Substitutions in a nanobody modelled against the toxin RelG

The nanobody covers a mostly helical surface near the N-terminus of the bacterial toxin RelG. Hydrophobic side chains from the helices and a neighbouring strand form a patch there, bordered by polar and charged residues. All structures are computed, and the effect of each substitution is inferred from how favorable the predicted interface looks, without any measurement.

RelG sequence: MAYKLRFAKSAIKDLTELDPPLVRAILRYLHQHVEMSDNPRVEGKALKGKLAEYWRYRIGDYRVLCVIQDNILTVLVIKAGHRKDIYR

Starting nanobody sequence: QVQLVETGGGLVQPGGSLKLSCAASGSVSSFSVTGWYRQAPGKQRELVATMYSDGSTESEDSVKGRFTISRDNAKNTVYLQMNSLKPEDTAVYYCNALDTSGNGGLYWGQGTQVTVSS

The predicted pose of the binder on its target:
Amino acid sequence: MAYKLRFAKSAIKDLTELDPPLVRAILRYLHQHVEMSDNPRVEGKALKGKLAEYWRYRIGDYRVLCVIQDNILTVLVIKAGHRKDIYR
Amino acid sequence: QVQLVETGGGLVQPGGSLKLSCAASGSVSSFSVTGWYRQAPGKQRELVATMYSDGSTESEDSVKGRFTISRDNAKNTVYLQMNSLKPEDTAVYYCNALDTSGNGGLYWGQGTQVTVSS
């Protein structure tokens, strides 16, 4: 059973600030690993410390931070950005 | 590739109403998120209203109670009903769509001018 992909306002804002080809690459990745998959954790990593509730995907030099909500089968994207900027 | 075209802008008096349309070349039911944004001269583009794929909607505080986003899946069109317009609503209004159903993409329309002036 596949997870739904949802986007917080913060993630939509982040995506509007990225170059269009990069946004396409990020969205295609999320589609394949969330919407077309029954396990959103095959790729990515759990974060630690203050960010322990977050799951992180990596697309080249870019990162996507999500909350995986198993009870409602949803991956909620919170942030997307370059690896040097994403944790600010 | 999805193309979005806004229509319905124009000049209106304060207190008036307009209904903006955003016609999509793809199916609007497949969009994960659609939204309306506006940009006044010299200001940053700001979010006005959002619609999610399940049909739920949100309006930003500055327009809550006055602006309503909706869609018509048969016409592949997203709307923004704008009531009780004020001069501060003057801006170029853009629709966007976040589509994850195919190759993916975040698409913007070209914008439609709304001017609220007596």
């Amino acid at each position: 059973m596949a997870y739904k992909l949802r986007f917080a306002k913060s993630a939509i804002k982040d995506l509007t600030e990225l170059d269009p080809p990069l946004v396409r690459a990020i969205l295609r990745y999320l589609h394949q690993h969330v919407e077309m998959s029954d396990n959103p954790r095959v790729e990515g990593k759990a974060l630690k410390g203050k960010l322990a509730e977050y799951w992180r995907y990596r697309i080249g030099d870019y990162r996507v931070l999500c909350v995986i909500q198993d009870n409602i089968l949803t991956v909620l994207v919170i942030k997307a950005g370059h690896r040097k900027d994403i944790y600010r | 590739q999805v193309q979005l075209v806004e229509t319905g802008g124009g000049l209106v008096q304060p207190g008036g109403s307009l209904k903006l349309s955003c016609a999509a070349s793809g199916s609007v039911s497949s969009f994960s998120v659609t939204g309306w944004y506006r940009q006044a001269p010299g200001k940053q583009r700001e979010l006005v209203a959002t619609m999610y794929s399940d049909g739920s909607t949100e309006s930003e505080d500055s327009v809550k109670g006055r602006f309503t986003i909706s869609r018509d899946n048969a016409k592949n069109t997203v709307y923004l009903q704008m009531n009780s317009l004020k001069p501060e609503d003057t801006a170029v209004y853009y629709c966007n769509a976040l589509d994850t159903s195919g190759n993916g993409g975040l698409y913007w329309g070209q914008g439609t001018q709304v001017t609220v002036s007596s």

Residues are numbered sequentially along each chain, not by an antibody scheme. In the starting model, nanobody V33 in CDR1 lies against RelG F7 and I12. From CDR3, L98, T100 and L106 spread over target L5, F7, L15, T16 and L27, with T100 also hydrogen bonding to H31 and E35. From the framework, L47 and E60 meet target K9, and W108 rests on T16. Each mutant is made from and compared with the baseline, the best design so far. All substitutions are in the nanobody.

The first mutant combines L98→V and L106→Y in CDR3, where L98 lies against RelG F7 and L27, and L106 against L15 and T16. It ranks worse and yields no reliable model of the complex. Valine may be too short for the hydrophobic patch, or tyrosine too bulky for its site, but the paired change cannot distinguish these explanations.

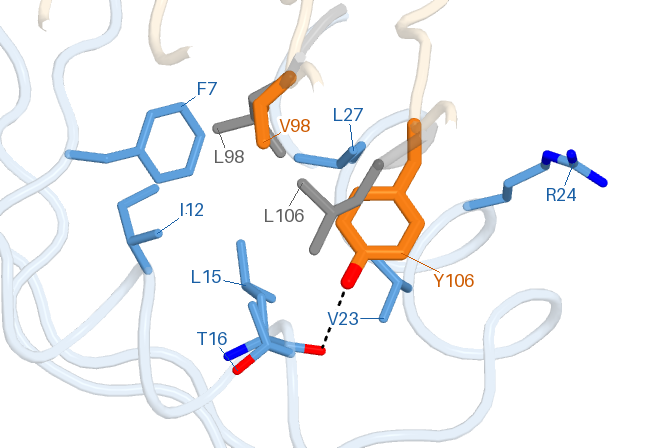
L98→V and L106→Y near RelG F7, L15, T16 and L27, with old side chains in gray, new ones in orange and target residues in blue. Throughout, dashed lines are the polar contacts of just the one model drawn; only those that persist from model to model count as bonds in the text.

S101→G and G105→L alter CDR3 residues that only graze the target, at H31 and L27 respectively. This mutant ranks far worse, and its placement on RelG is uncertain. Moving a glycine from one position to another changes where the loop can bend, which may disturb the contacts on either side.

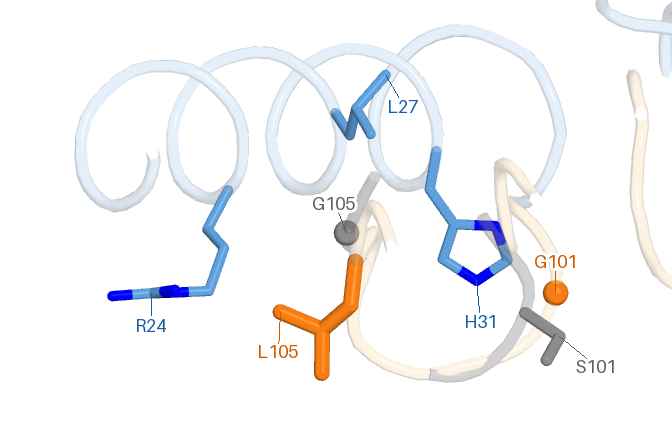
S101→G and G105→L near RelG R24, L27 and H31.

G105→V changes only the glycine that brushes target L27. The result ranks worse, with no dependable binding geometry. Glycine fits tight spaces and adopts backbone angles that are unfavorable for a β-branched residue such as valine, and either property could matter here.

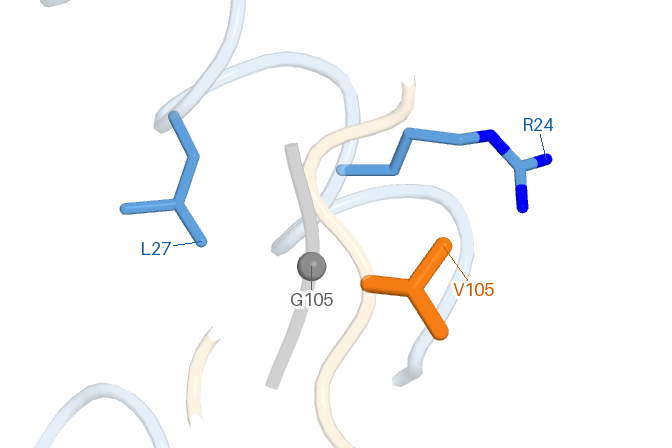
G105→V beside RelG R24 and L27.

L98→I replaces the leucine on RelG F7 and L27 with its isomer. The ranking is essentially unchanged, so leucine stays. Isoleucine reaches the same target residues, suggesting that this site tolerates different branching at equal hydrophobic volume. Elsewhere, nanobody S56 gains a hydrogen bond to target R6 and N103 a backbone hydrogen bond to R28, while V33 loses contact with I12.

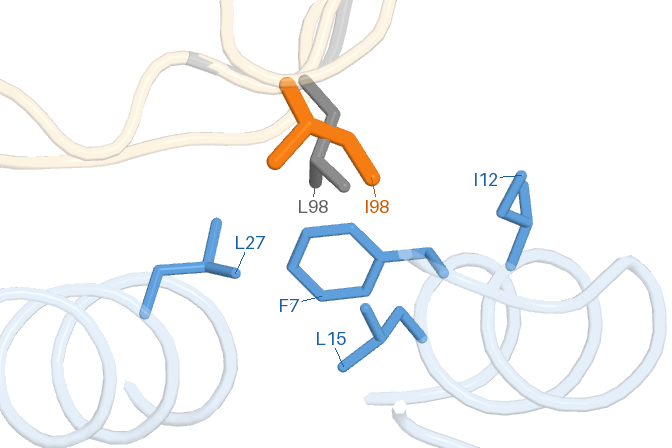
L98→I among RelG F7, I12, L15 and L27.

N96→S shortens a residue at the base of CDR3 that has only marginal contact with target T16. This mutant ranks about level with the baseline and is not retained. Serine makes no consistent contact with RelG, so the asparagine probably contributes little. Nanobody Y52 and S56 pick up hydrogen bonds to the target F7 backbone and R6, and V33 leaves I12, with no net benefit.

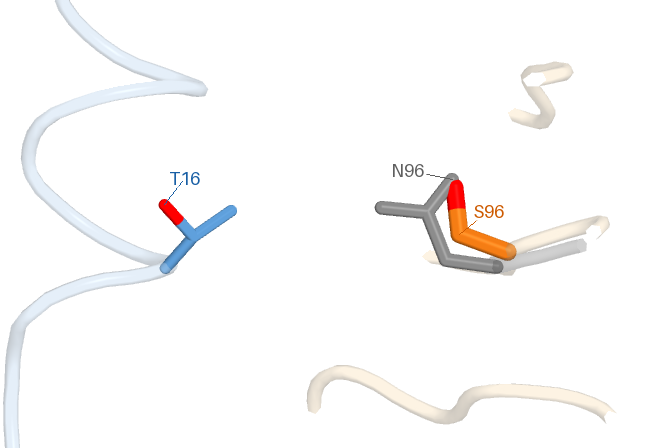
N96→S beside RelG T16.

G102→N and G105→F add side chains to CDR3 glycines that skim RelG H31 and L27, respectively. The pair ranks far worse, and the complex is no longer predicted with confidence. An aromatic ring at 105 could aggravate the problem seen with valine, although the asparagine may share responsibility.

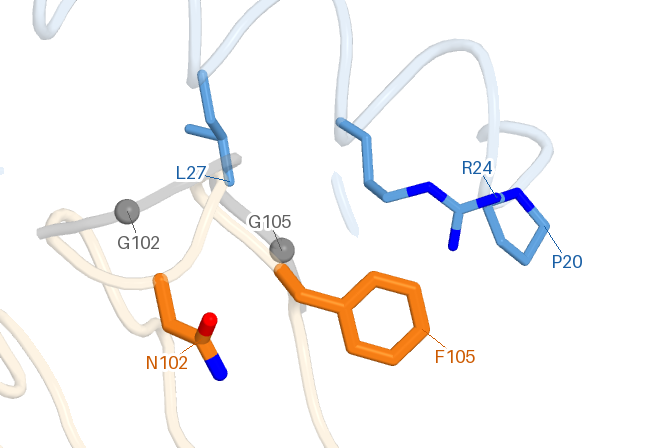
G102→N and G105→F with RelG P20, R24 and L27.

The next mutant pairs D54→A, at a CDR2 position with no persistent target contact, with G104→T, at a CDR3 position lightly touching RelG R24 and L27. It ranks worse and has no well-defined pose. Threonine's branching may constrain the loop, or the lost negative charge may matter near the target's basic residues. Neither effect is isolated.

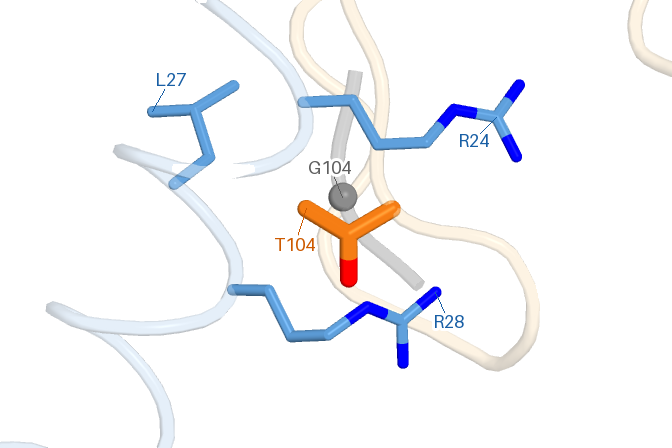
G104→T near RelG R24, L27 and R28.

L98→S and G104→N put polar side chains in place of the leucine on target F7 and L27 and the glycine near R24 and L27. The ranking is far worse, with no trustworthy placement of the nanobody. A small hydroxyl side chain would cover the hydrophobic patch poorly, which fits the tolerance of isoleucine at 98, but an effect of N104 cannot be excluded.

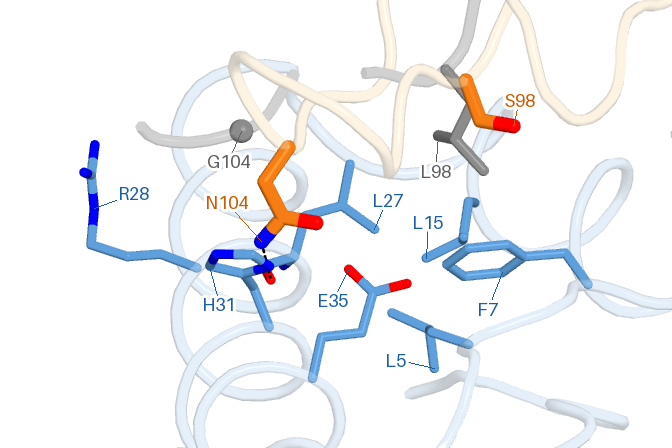
L98→S and G104→N with RelG F7, L15, L27, R28 and H31.

T100→R replaces a CDR3 threonine that rests on RelG L5 and F7, hydrogen bonds to E35, and bonds through its backbone to H31. The mutant ranks worse and gives no convincing complex. Although arginine could in principle pair with E35, its long, charged side chain probably fits poorly where threonine offers both a methyl group and a hydroxyl in little space.

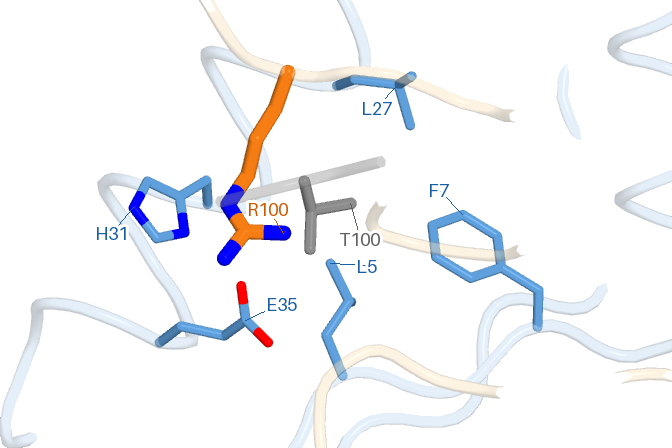
T100→R among RelG L5, F7, L27, H31 and E35.

G105→L is now tested alone, at the glycine that grazes target L27. It ranks far worse, again without a reliable pose. Leucine is therefore sufficient for a loss as severe as that seen together with S101→G. Since it is not β-branched and fares worse than valine, a lack of room is a plausible explanation, though a backbone requirement for glycine remains possible.

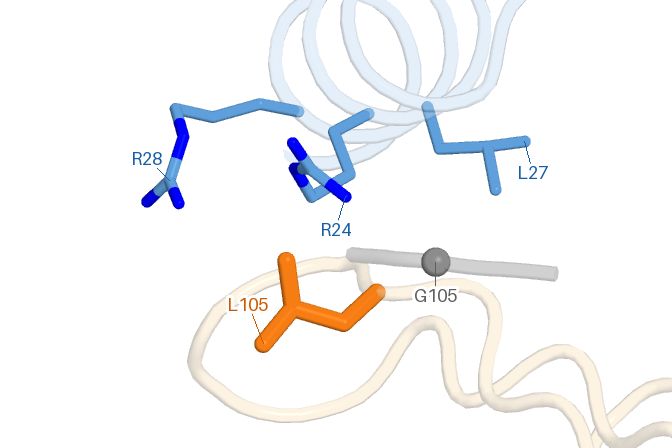
G105→L beside RelG R24, L27 and R28.

Y52→F removes the hydroxyl from a CDR2 tyrosine at the fringe of RelG R6 and F7. This ranks worse, and the binding mode becomes uncertain. The tyrosine's slight baseline contacts do not explain the loss. Its hydrogen bond to the target F7 backbone in the N96→S model hints at a role for the hydroxyl.

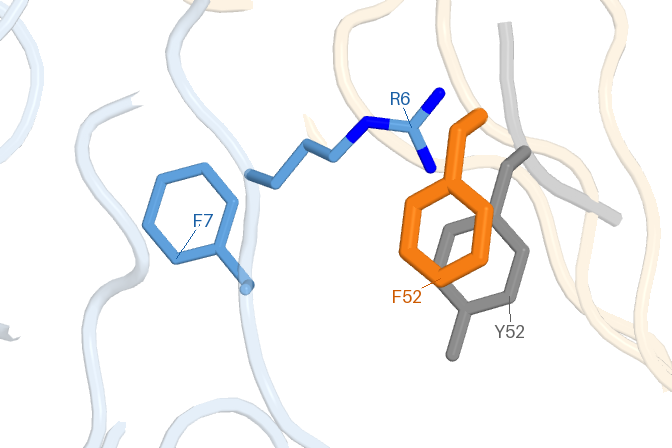
Y52→F near RelG R6 and F7.

V33→A trims the CDR1 valine on target F7 and I12, while G104→K extends the CDR3 glycine near R24 and L27. The mutant ranks far better and becomes the baseline, carrying both substitutions forward. K104 lies along RelG L27, R28 and H31, and A33 keeps contact with I12 but not F7. Nanobody Y52 now also rests on I12, while T100 loses its backbone hydrogen bond to H31. Lysine's long hydrocarbon stem may cover the helix in a way that threonine and asparagine cannot, and alanine may let the nanobody settle differently around I12. The gain cannot be assigned to either substitution alone.

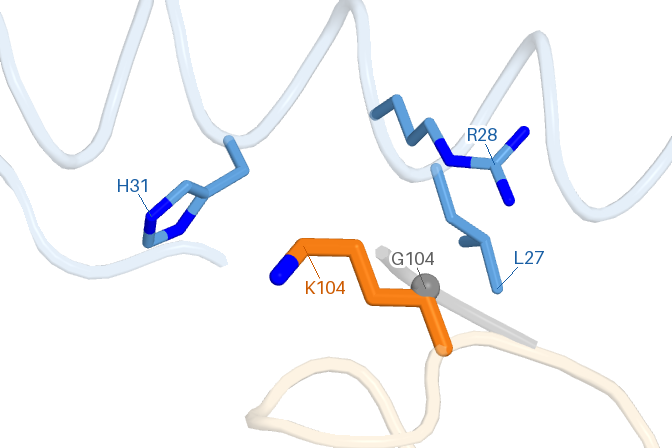
G104→K with RelG L27, R28 and H31.

N96→S is tried on this new baseline, where the asparagine still only brushes target T16. The ranking again holds steady, and N96 is kept. Serine has no lasting contact, but the nanobody shifts: S32 moves from target F7 to I12, D54 and S56 engage K9, and A33 and L47 lose their contacts with I12 and K9, respectively. These two arrangements appear similarly favorable in the predictions.

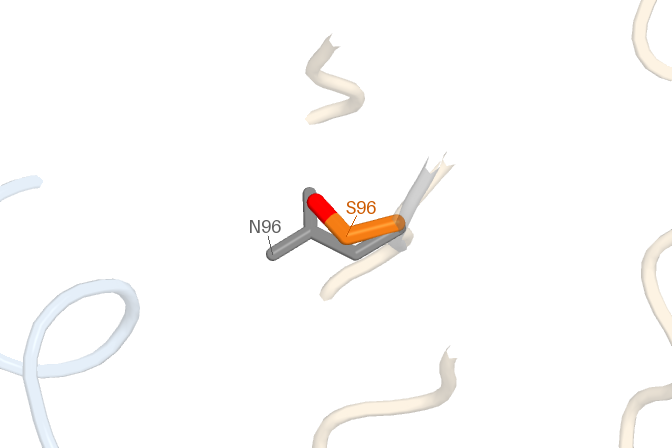
N96→S with the old binder laid onto the new pose, and no target residue close enough to be drawn.

G105→L and L106→I change adjacent CDR3 residues, the glycine now skimming RelG R24 and L27 and the leucine resting on T16. Together they rank far worse and leave the pose unresolved. Leucine at 105 caused a large loss by itself earlier and is the likely cause here, so little can be concluded about isoleucine at 106.

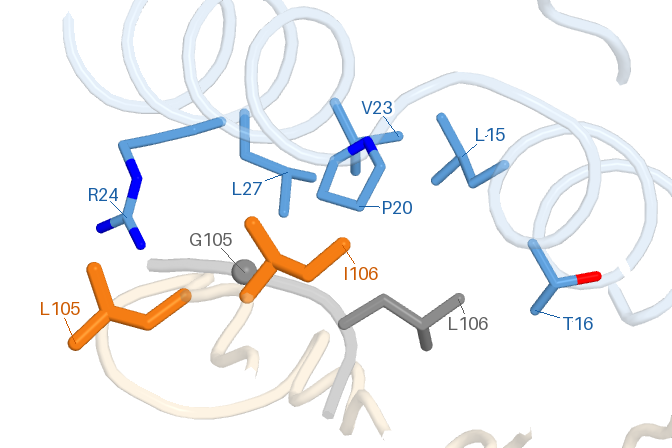
G105→L and L106→I near RelG T16, P20, V23, R24 and L27.

S32→A removes the hydroxyl from a CDR1 serine that lies against target F7. This mutant ranks better and is adopted as the baseline. The pose shifts, placing A32 and L98 against RelG I12. In CDR2, S56 hydrogen bonds to target K9 and E58 forms a salt bridge with K13. In exchange, A33 leaves I12, L47 leaves K9, and D54 loses a salt bridge with R6. Serine also reached I12 in the preceding N96→S mutant without a gain, so the advantage may come from presenting a nonpolar methyl group to the isoleucine, perhaps helped by the new salt bridge.

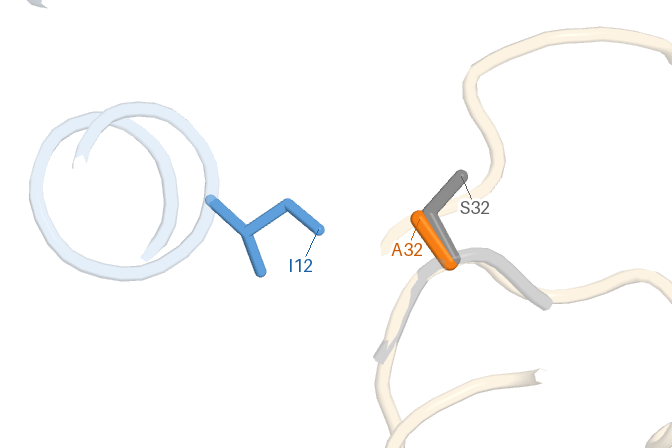
S32→A beside RelG I12, with the old binder laid onto the new pose.

A32→G removes that methyl group from its position against target I12. The mutant ranks worse, so alanine remains. Glycine makes only glancing contact with I12, and nanobody T100 loses its packing against L27. Alanine outranks both serine and glycine, supporting the inference that this position benefits from a small hydrophobic side chain.

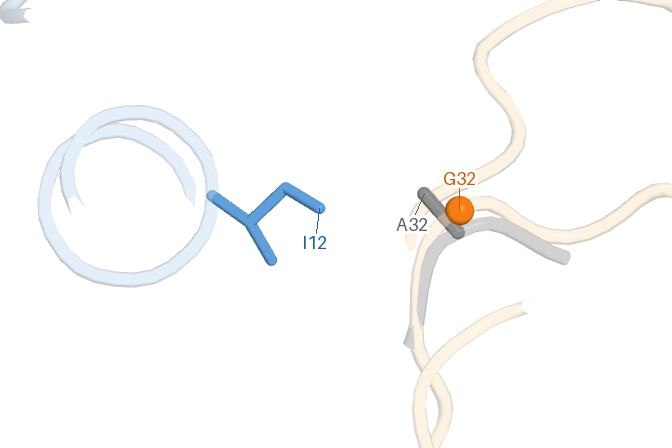
A32→G beside RelG I12.

The best design overall carries S32→A, V33→A and G104→K. It ranks far better than the starting nanobody, and its interface is predicted with confidence.

Final nanobody sequence: QVQLVETGGGLVQPGGSLKLSCAASGSVSSFAATGWYRQAPGKQRELVATMYSDGSTESEDSVKGRFTISRDNAKNTVYLQMNSLKPEDTAVYYCNALDTSGNKGLYWGQGTQVTVSS

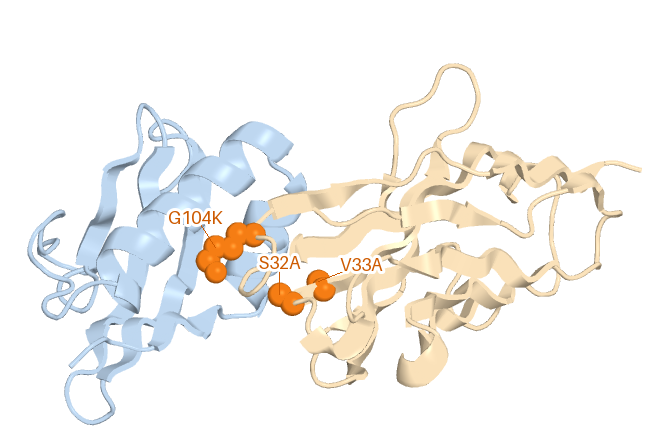
The whole final complex, with RelG in pale blue, the nanobody in pale orange and side chains that differ from the start as orange spheres.

The predictions favor a binder that covers RelG's hydrophobic patch with closely fitting side chains. Target I12 is enclosed by nanobody A32, Y52 and L98, with alanine preferred at 32. Position 98, which also meets L15 and T16, suits an aliphatic residue of leucine's size. A compact threonine at 100 covers target F7 and L27, and leucine at 106 covers T16, P20 and V23. A long lysine at 104 reaches L27 and H31, and is favored in combination with alanine at 33. At the basic rim, the best model places a hydrogen-bonding serine at 56 against K9 and an acidic glutamate at 58 against K13, though neither position was varied.

The predictions disfavor replacing G105 with a larger hydrophobic residue, putting arginine at 100, removing the Y52 hydroxyl or reducing position 32 to glycine. Shrinking L98 also looks unfavorable, though it was tested only in pairs. Position 96 accepts asparagine or serine about equally, whereas G105 and Y52 show that a residue with little target contact can still matter to predicted binding.